# Nanobody designs against ribosomal protein uL29

The target is large ribosomal subunit protein uL29 from Katanobacteria.

Target sequence: MAKQKERLAELREKTADELQIQVAETTKDFLKRSVDRHFSDSVKSHVLRDMRKDRARMLTIRSEKLKDNN

Starting nanobody, numbered sequentially along the chain: QVQLQESGGGLVMTGGSLRLSCAVSGRTAEELSIAWFRQAPGKEREFVSGMLGYFDTTYSADSVKDRFTISRDKTKNTVYLQMNSLKPEDTAVYYCAADKEPPLFISTRESQYDYWGQGTQVTVSS

Predicted starting complex, target first:
Amino acid sequence: MAKQKERLAELREKTADELQIQVAETTKDFLKRSVDRHFSDSVKSHVLRDMRKDRARMLTIRSEKLKDNN
Amino acid sequence: QVQLQESGGGLVMTGGSLRLSCAVSGRTAEELSIAWFRQAPGKEREFVSGMLGYFDTTYSADSVKDRFTISRDKTKNTVYLQMNSLKPEDTAVYYCAADKEPPLFISTRESQYDYWGQGTQVTVSS
Repeated sequence: MAKQKERLAELREKTADELQIQVAETTKDFLKRSVDRHFSDSVKSHVLRDMRKDRARMLTIRSEKLKDNN
Repeated sequence: QVQLQESGGGLVMTGGSLRLSCAVSGRTAEELSIAWFRQAPGKEREFVSGMLGYFDTTYSADSVKDRFTISRDKTKNTVYLQMNSLKPEDTAVYYCAADKEPPLFISTRESQYDYWGQGTQVTVSS
């Protein structure tokens, strides 16, 4: 709970460009590994679901920053 | 509980290379986000390079991103920091740290890392 609040605060301090860089790199890695049978078989489904939620949070925060800068 | 033990530090000439190791016990290194921090004398501890849990995604501080590479060896349950083209300003105690609940981004804040190693000294001479 408190740790997730601090993570959100860290994300909100990053620039939209920094968020885009990390989103893009993580998305490429996720797509690459999702076709890898060893990765897909070894990772619990809740981990993948939680990672998708975190990606959505990062994109939402980036969108908010682009609106605020306008 | 997760335990981290750094090794591989030492004295090296400017332009040289070192590889630091962070041995992980108690959990699988793959399920943790692991980062290297460093602290030079009289300075605050700063982020160096990190690796996201479950993925191969890495992120490094601008000052080292073209010279340092973080990697993971699943069979040895160990994370490495390959340091090339070392400079005197890289002299510091290097710490590995682990985040048991990794987000989809690599945090540069010490407060986000739950477990810490004891540190290993790296000294780069002219």

All structures and outcomes here come from computational prediction, and none is an experimental measurement.

## 1. E30Y/F55E/D114S

In the binder, E30 of CDR1 grazes target R33, F55 of CDR2 packs against target D29, F30, R33, F39 and M51, and D114 of CDR3 forms a salt bridge with target K3. How does a design with all three swaps compare with the start?

Result: It ranks far lower, and the start remains the running best. No reliable pose emerges. Putting a carboxylate on a largely hydrophobic patch beside target D29 is plausibly costly, as is removing the salt bridge, but the effects cannot be separated.

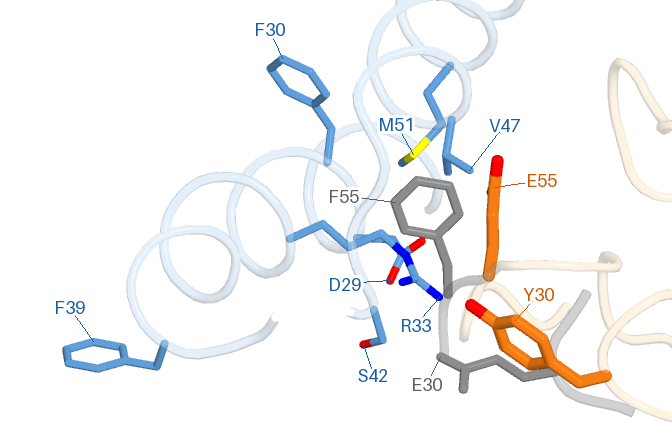
F55E and E30Y near target D29, F30, R33, F39 and M51, with old side chains in gray, new ones in orange and target residues in blue. The close-ups each come from a single predicted structure, whose polar contacts are dashed; the description keeps to bonds found in a majority of the models.

## 2. P103I/R109K

In CDR3, P103 rests against target R7, while R109 lies along target E10 and pairs with E13. What happens with isoleucine and lysine in their places?

Result: The design scores about level with the running best and is not kept. Both new residues reproduce the old contacts, suggesting that these conservative swaps preserve what matters: a nonpolar surface at 103 and a positive charge at 109.

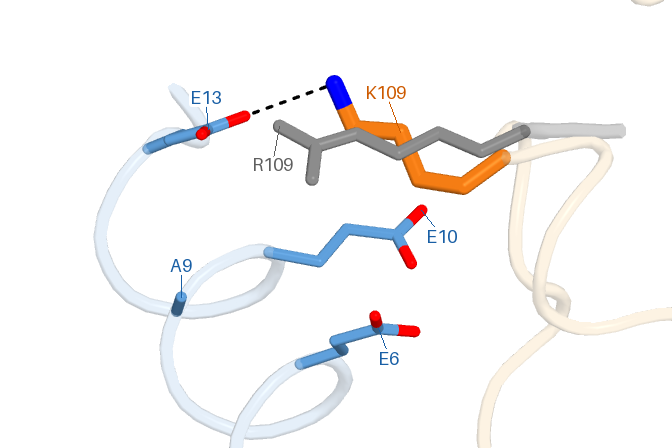
R109K beside target E6, A9, E10 and E13.

## 3. S107K/Q112E

Binder S107 hydrogen-bonds to target E10. Its CDR3 neighbor Q112 packs against target R7 and hydrogen-bonds to R7 and K3. How does the design fare with a charge at each position?

Result: The calculation strongly disfavors it and finds no dependable pose. The new charges look complementary to their partners, so charge matching alone is a poor guide here. Lysine may be too long for the serine's site, though neither swap is tested alone.

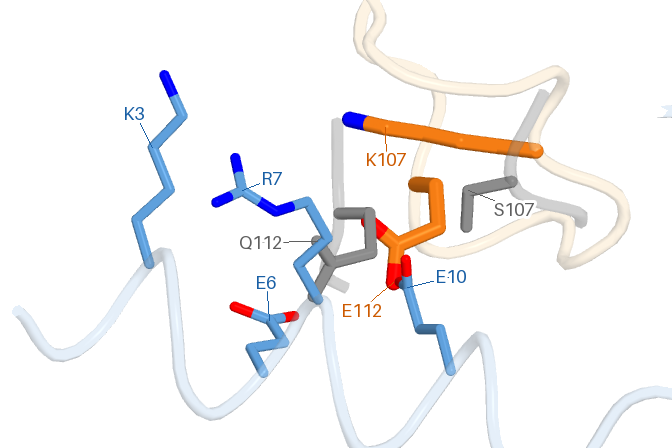
Q112E and S107K with target K3, E6, R7 and E10.

## 4. P103L

Binder P103 touches only target R7. What does leucine do in its place?

Result: The ranking is essentially unchanged, and the start stays the running best. L103 keeps R7 and reaches target D50 and D54, while binder L104 loses its packing against D54. The gains and losses may simply cancel.

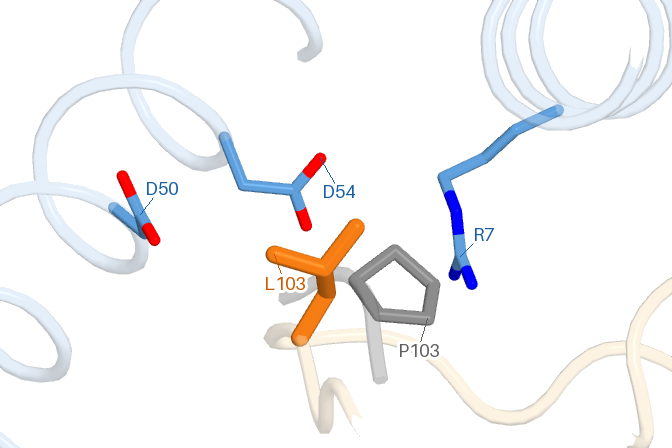
P103L among target R7, D50 and D54.

## 5. F55Q/T108K

Binder F55 covers the patch around target F30, F39 and M51, and T108 in CDR3 makes a backbone hydrogen bond with target E10. Where do glutamine and lysine put the design?

Result: It scores below the running best, with no trustworthy pose. As in design 1, a polar residue at 55 accompanies the drop, which hints that this patch prefers a nonpolar partner. T108K could also be responsible.

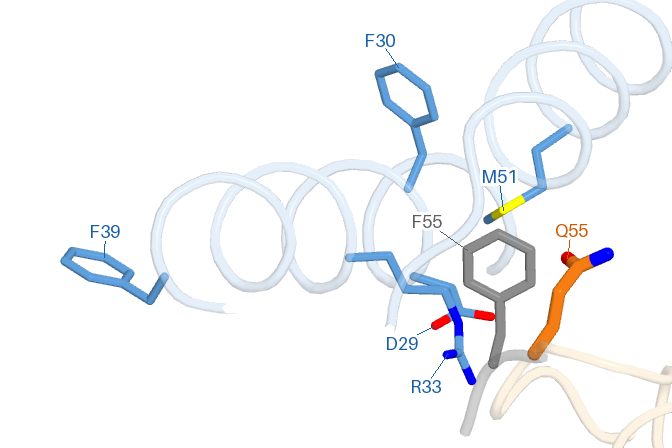
F55Q facing target D29, F30, R33, F39 and M51.

## 6. G53L/F105N

Binder G53 in CDR2 has no lasting contact with the target. F105 in CDR3 packs against target R7, E10, L11 and M58. What follows from enlarging the first and making the second small and polar?

Result: The design ranks far below the running best, and the model cannot place it with confidence. Asparagine gives up the ring's packing surface, while leucine may strain a loop that relies on glycine's flexibility. Either could explain the drop.

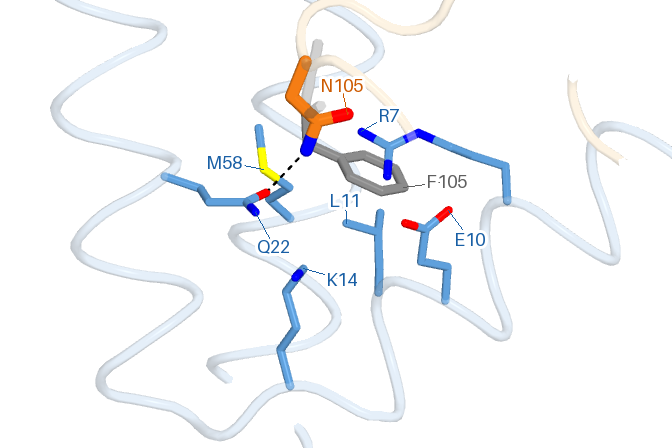
F105N with target R7, E10, L11, K14, Q22 and M58.

## 7. L104F

L104 in CDR3 sits among target T26, M51, D54 and R55, with backbone hydrogen bonds to T26 and D54. How does an aromatic ring compare?

Result: The calculation favors it, and L104F enters the running best. F104 keeps those packing partners and adds target M58, although the hydrogen bond to T26 drops out. Binder L52 and F55 also settle against T26. The larger ring probably fills this helical pocket more completely.

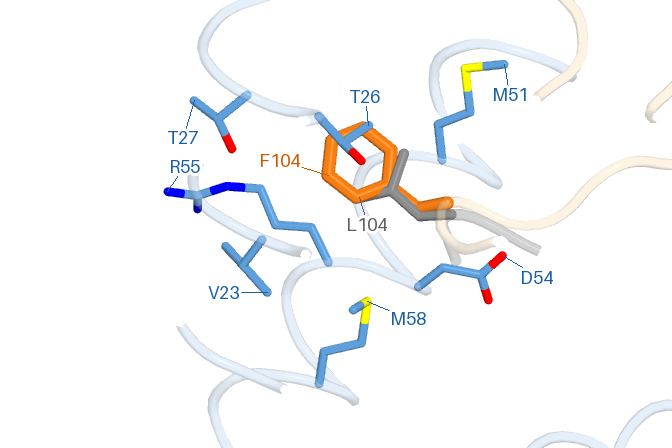
L104F among target V23, T26, T27, M51, D54, R55 and M58.

## 8. L52H/F105D

Binder L52 in CDR2 now touches target T26, and F105 contacts target R7, E10, L11, Q22 and M58. What is the effect of histidine and aspartate here?

Result: The design ranks about even with the running best and is set aside. H52 shifts to target M51. D105 still touches M58 and forms a salt bridge with R7, but lies near the like-charged target D54. The ion pair may offset lost packing. A ring at 105 is thus dispensable in this setting, which cautions against blaming F105N alone for design 6.

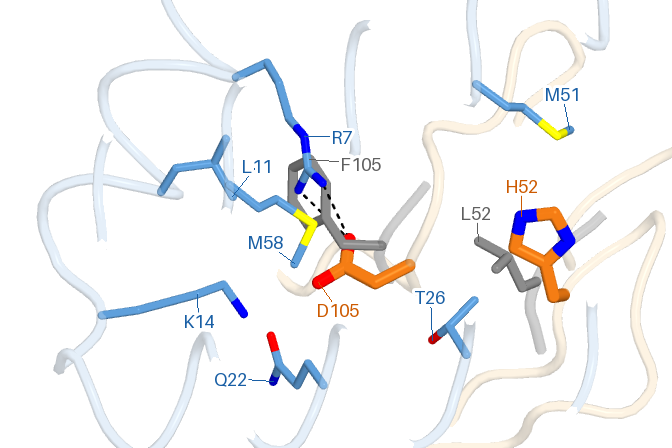
F105D and L52H with target R7, L11, Q22, T26, M51 and M58.

## 9. F55L/P102V/P103L

Binder F55 spans target T26, D29, F30, R33, F39 and M51. In CDR3, P102 only brushes target R7, and P103 packs against it. How do three aliphatic replacements fare?

Result: This design scores above the running best, and all three swaps carry forward. L55 concentrates on target F30, F39 and M51, V102 gains V47, D50 and M51, and L103 stays on R7. Valine's new packing is an appealing explanation, since P103L alone was neutral earlier, but the credit cannot be assigned to one swap.

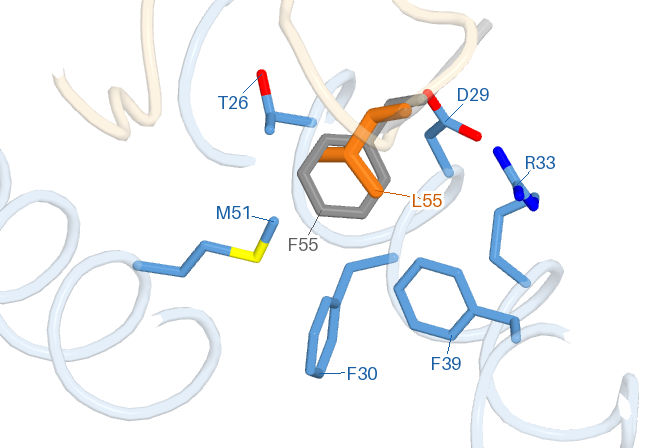
F55L against target T26, D29, F30, R33, F39 and M51.

## 10. L55I

Binder L55 lies against target F30, F39 and M51. Does moving the side chain's branch point matter?

Result: The calculation shows no clear preference, so leucine stays. I55 keeps F30 and F39 but misses M51, and binder D56 and T57 lose their backbone hydrogen bonds to target D29. Nonpolar cover of the two phenylalanines may be sufficient here.

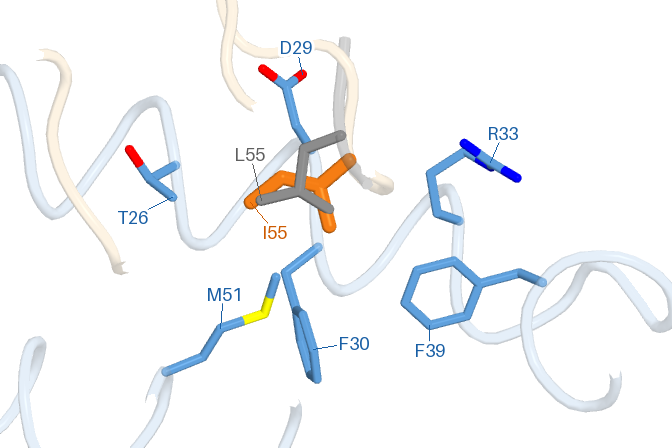
L55I with target T26, D29, F30, R33, F39 and M51.

## 11. L52A/Y54Q/L103M

Binder L52 now skims target T26. Y54 in CDR2 packs against target V47 and M51 and makes a backbone hydrogen bond with R33, while L103 leans on target R7. What do these three swaps do together?

Result: They rank much lower and are dropped. A52 has no persistent contact, Q54 retains only M51, and M103 just grazes target R7 and D54. Thinner packing at all three sites is the likely cause, with each swap's share unknown.

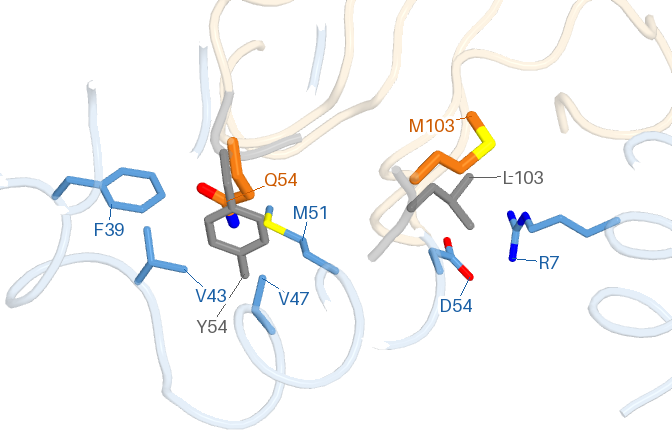
Y54Q and L103M with target R7, F39, V43, V47, M51 and D54.

## 12. V102L

Binder V102 contacts target V47, D50 and M51. What does one more carbon change?

Result: The design scores on a par with the running best, which keeps valine. L102 moves to target R7, while binder L103 leaves R7 for M51. The neighbors appear to trade roles, perhaps preserving similar coverage overall.

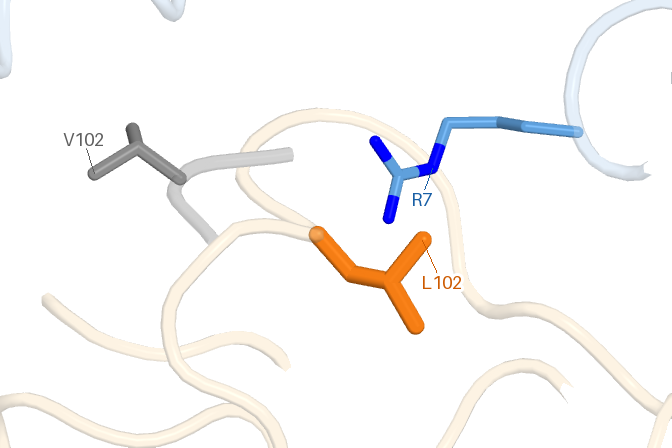
V102L near target R7, with the old binder superimposed on the new pose.

## 13. L55P

Binder L55 still covers target F30, F39 and M51. How does proline fare in this CDR2 position?

Result: It ranks higher and becomes part of the running best. P55 packs against target T26, D29, F30 and R33, and binder Y54 shifts from V47 and M51 to F30 and R33. Proline may stabilize a useful loop shape while remaining nonpolar, though the exchanged contacts do not themselves explain the gain.

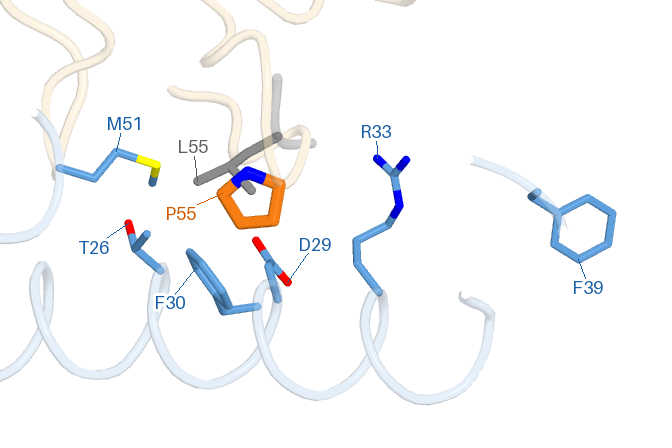
L55P with target T26, D29, F30, R33, F39 and M51.

## 14. D56M/V102I

Binder D56 in CDR2 forms a salt bridge with target R33, and V102 packs against target V47 and M51. Where does the design land with methionine and isoleucine?

Result: It scores far below the running best. I102 keeps the valine's contacts, but M56 merely brushes target D29, and binder P55 also loses R33. The missing salt bridge is the stronger suspect, especially as position 102 tolerated leucine, but D56M is not tested alone.

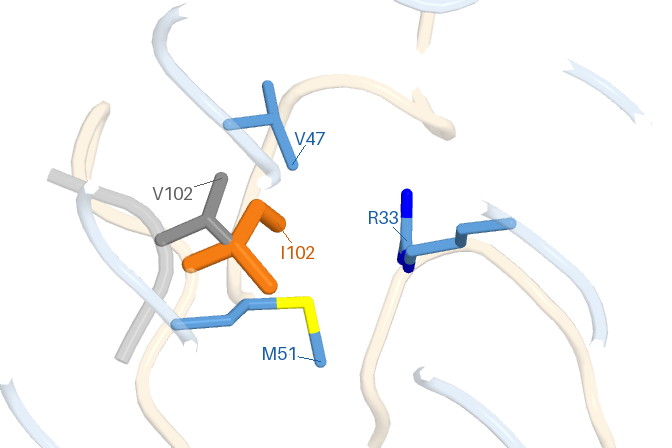
V102I with target R33, V47 and M51.

## 15. P55L/S111P

Binder P55 touches target T26, D29, F30 and R33, while S111 in CDR3 hydrogen-bonds to target E6. What happens when leucine returns to 55 and proline appears at 111?

Result: The pair is favored by the calculation and gives a new running best. L55 packs against target D29, F30, F39 and M51, and P111 replaces the hydrogen bond with packing against E6. This sequence differs from design 9 only by S111P and outranks it, so that swap helps when 55 is leucine. Proline may hold CDR3 in a suitable shape.

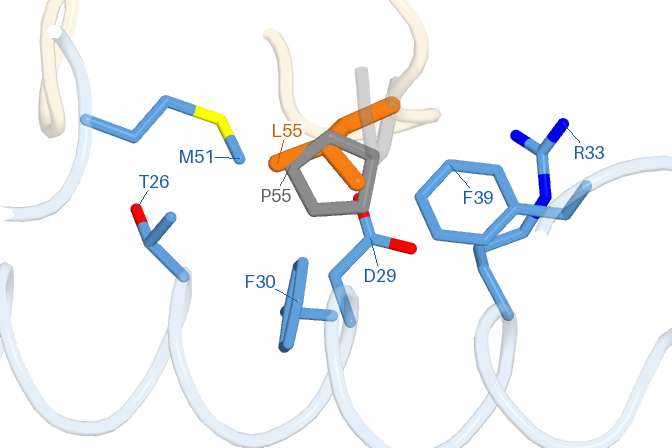
P55L beside target T26, D29, F30, R33, F39 and M51.

## 16. S107H

Binder S107 hydrogen-bonds to target E10. How does histidine, a larger residue that can also donate a hydrogen bond, compare?

Result: It is heavily disfavored, so serine stays. H107 keeps the bond and adds packing against target R7, E10 and L11, so its own contacts do not account for the drop. Its bulk may disturb the wider fit, as binder F104 loses target V23 and T57 loses target E25. That would be consistent with the lysine in design 3.

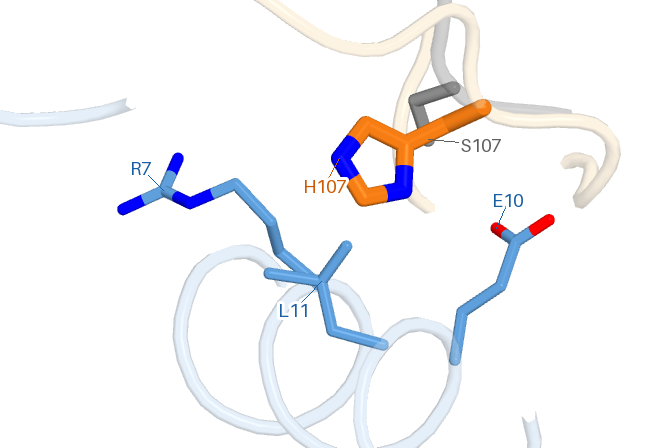
S107H beside target R7, E10 and L11.

## What the predictions favor

The best overall is design 15, which carries F55L/P102V/P103L/L104F/S111P. It ranks far above the start, and its interface is predicted with confidence.

Final sequence: QVQLQESGGGLVMTGGSLRLSCAVSGRTAEELSIAWFRQAPGKEREFVSGMLGYLDTTYSADSVKDRFTISRDKTKNTVYLQMNSLKPEDTAVYYCAADKEVLFFISTREPQYDYWGQGTQVTVSS

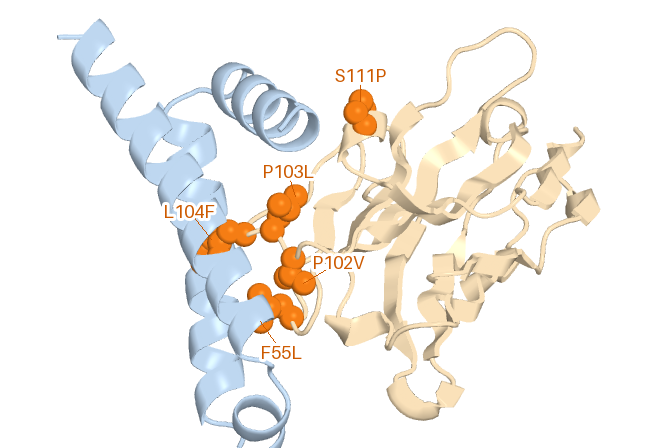
The whole final complex, with the target in pale blue, the binder in pale orange and side chains that differ from the start as orange spheres.

The predictions favor a nonpolar core built from CDR3 and CDR2. Phenylalanine at binder 104 fills the pocket lined by target V23, T26, T27, M51, D54, R55 and M58. Aliphatic residues at 102 and 103 cover target V47, M51 and R7, with some freedom in shape. Binder 55 suits a nonpolar residue against target F30, with Y54 packing alongside it on target V43 and V47. Proline is favored at 111, beside target E6.

Around this core, the favored designs keep binder D56 paired with target R33, T57 hydrogen-bonded to target D29, and a small serine at 107 bonded to target E10. They also keep a positive residue at binder 109 for target E13, and binder D99 and D114 for target K3.

The clearest thing to avoid is bulk at binder 107. Polar residues at 55, loss of Y54 or D56, and leucine in place of G53 also accompany lower rankings, though only in combination with other swaps. Added contacts or complementary charges do not by themselves ensure better predicted binding.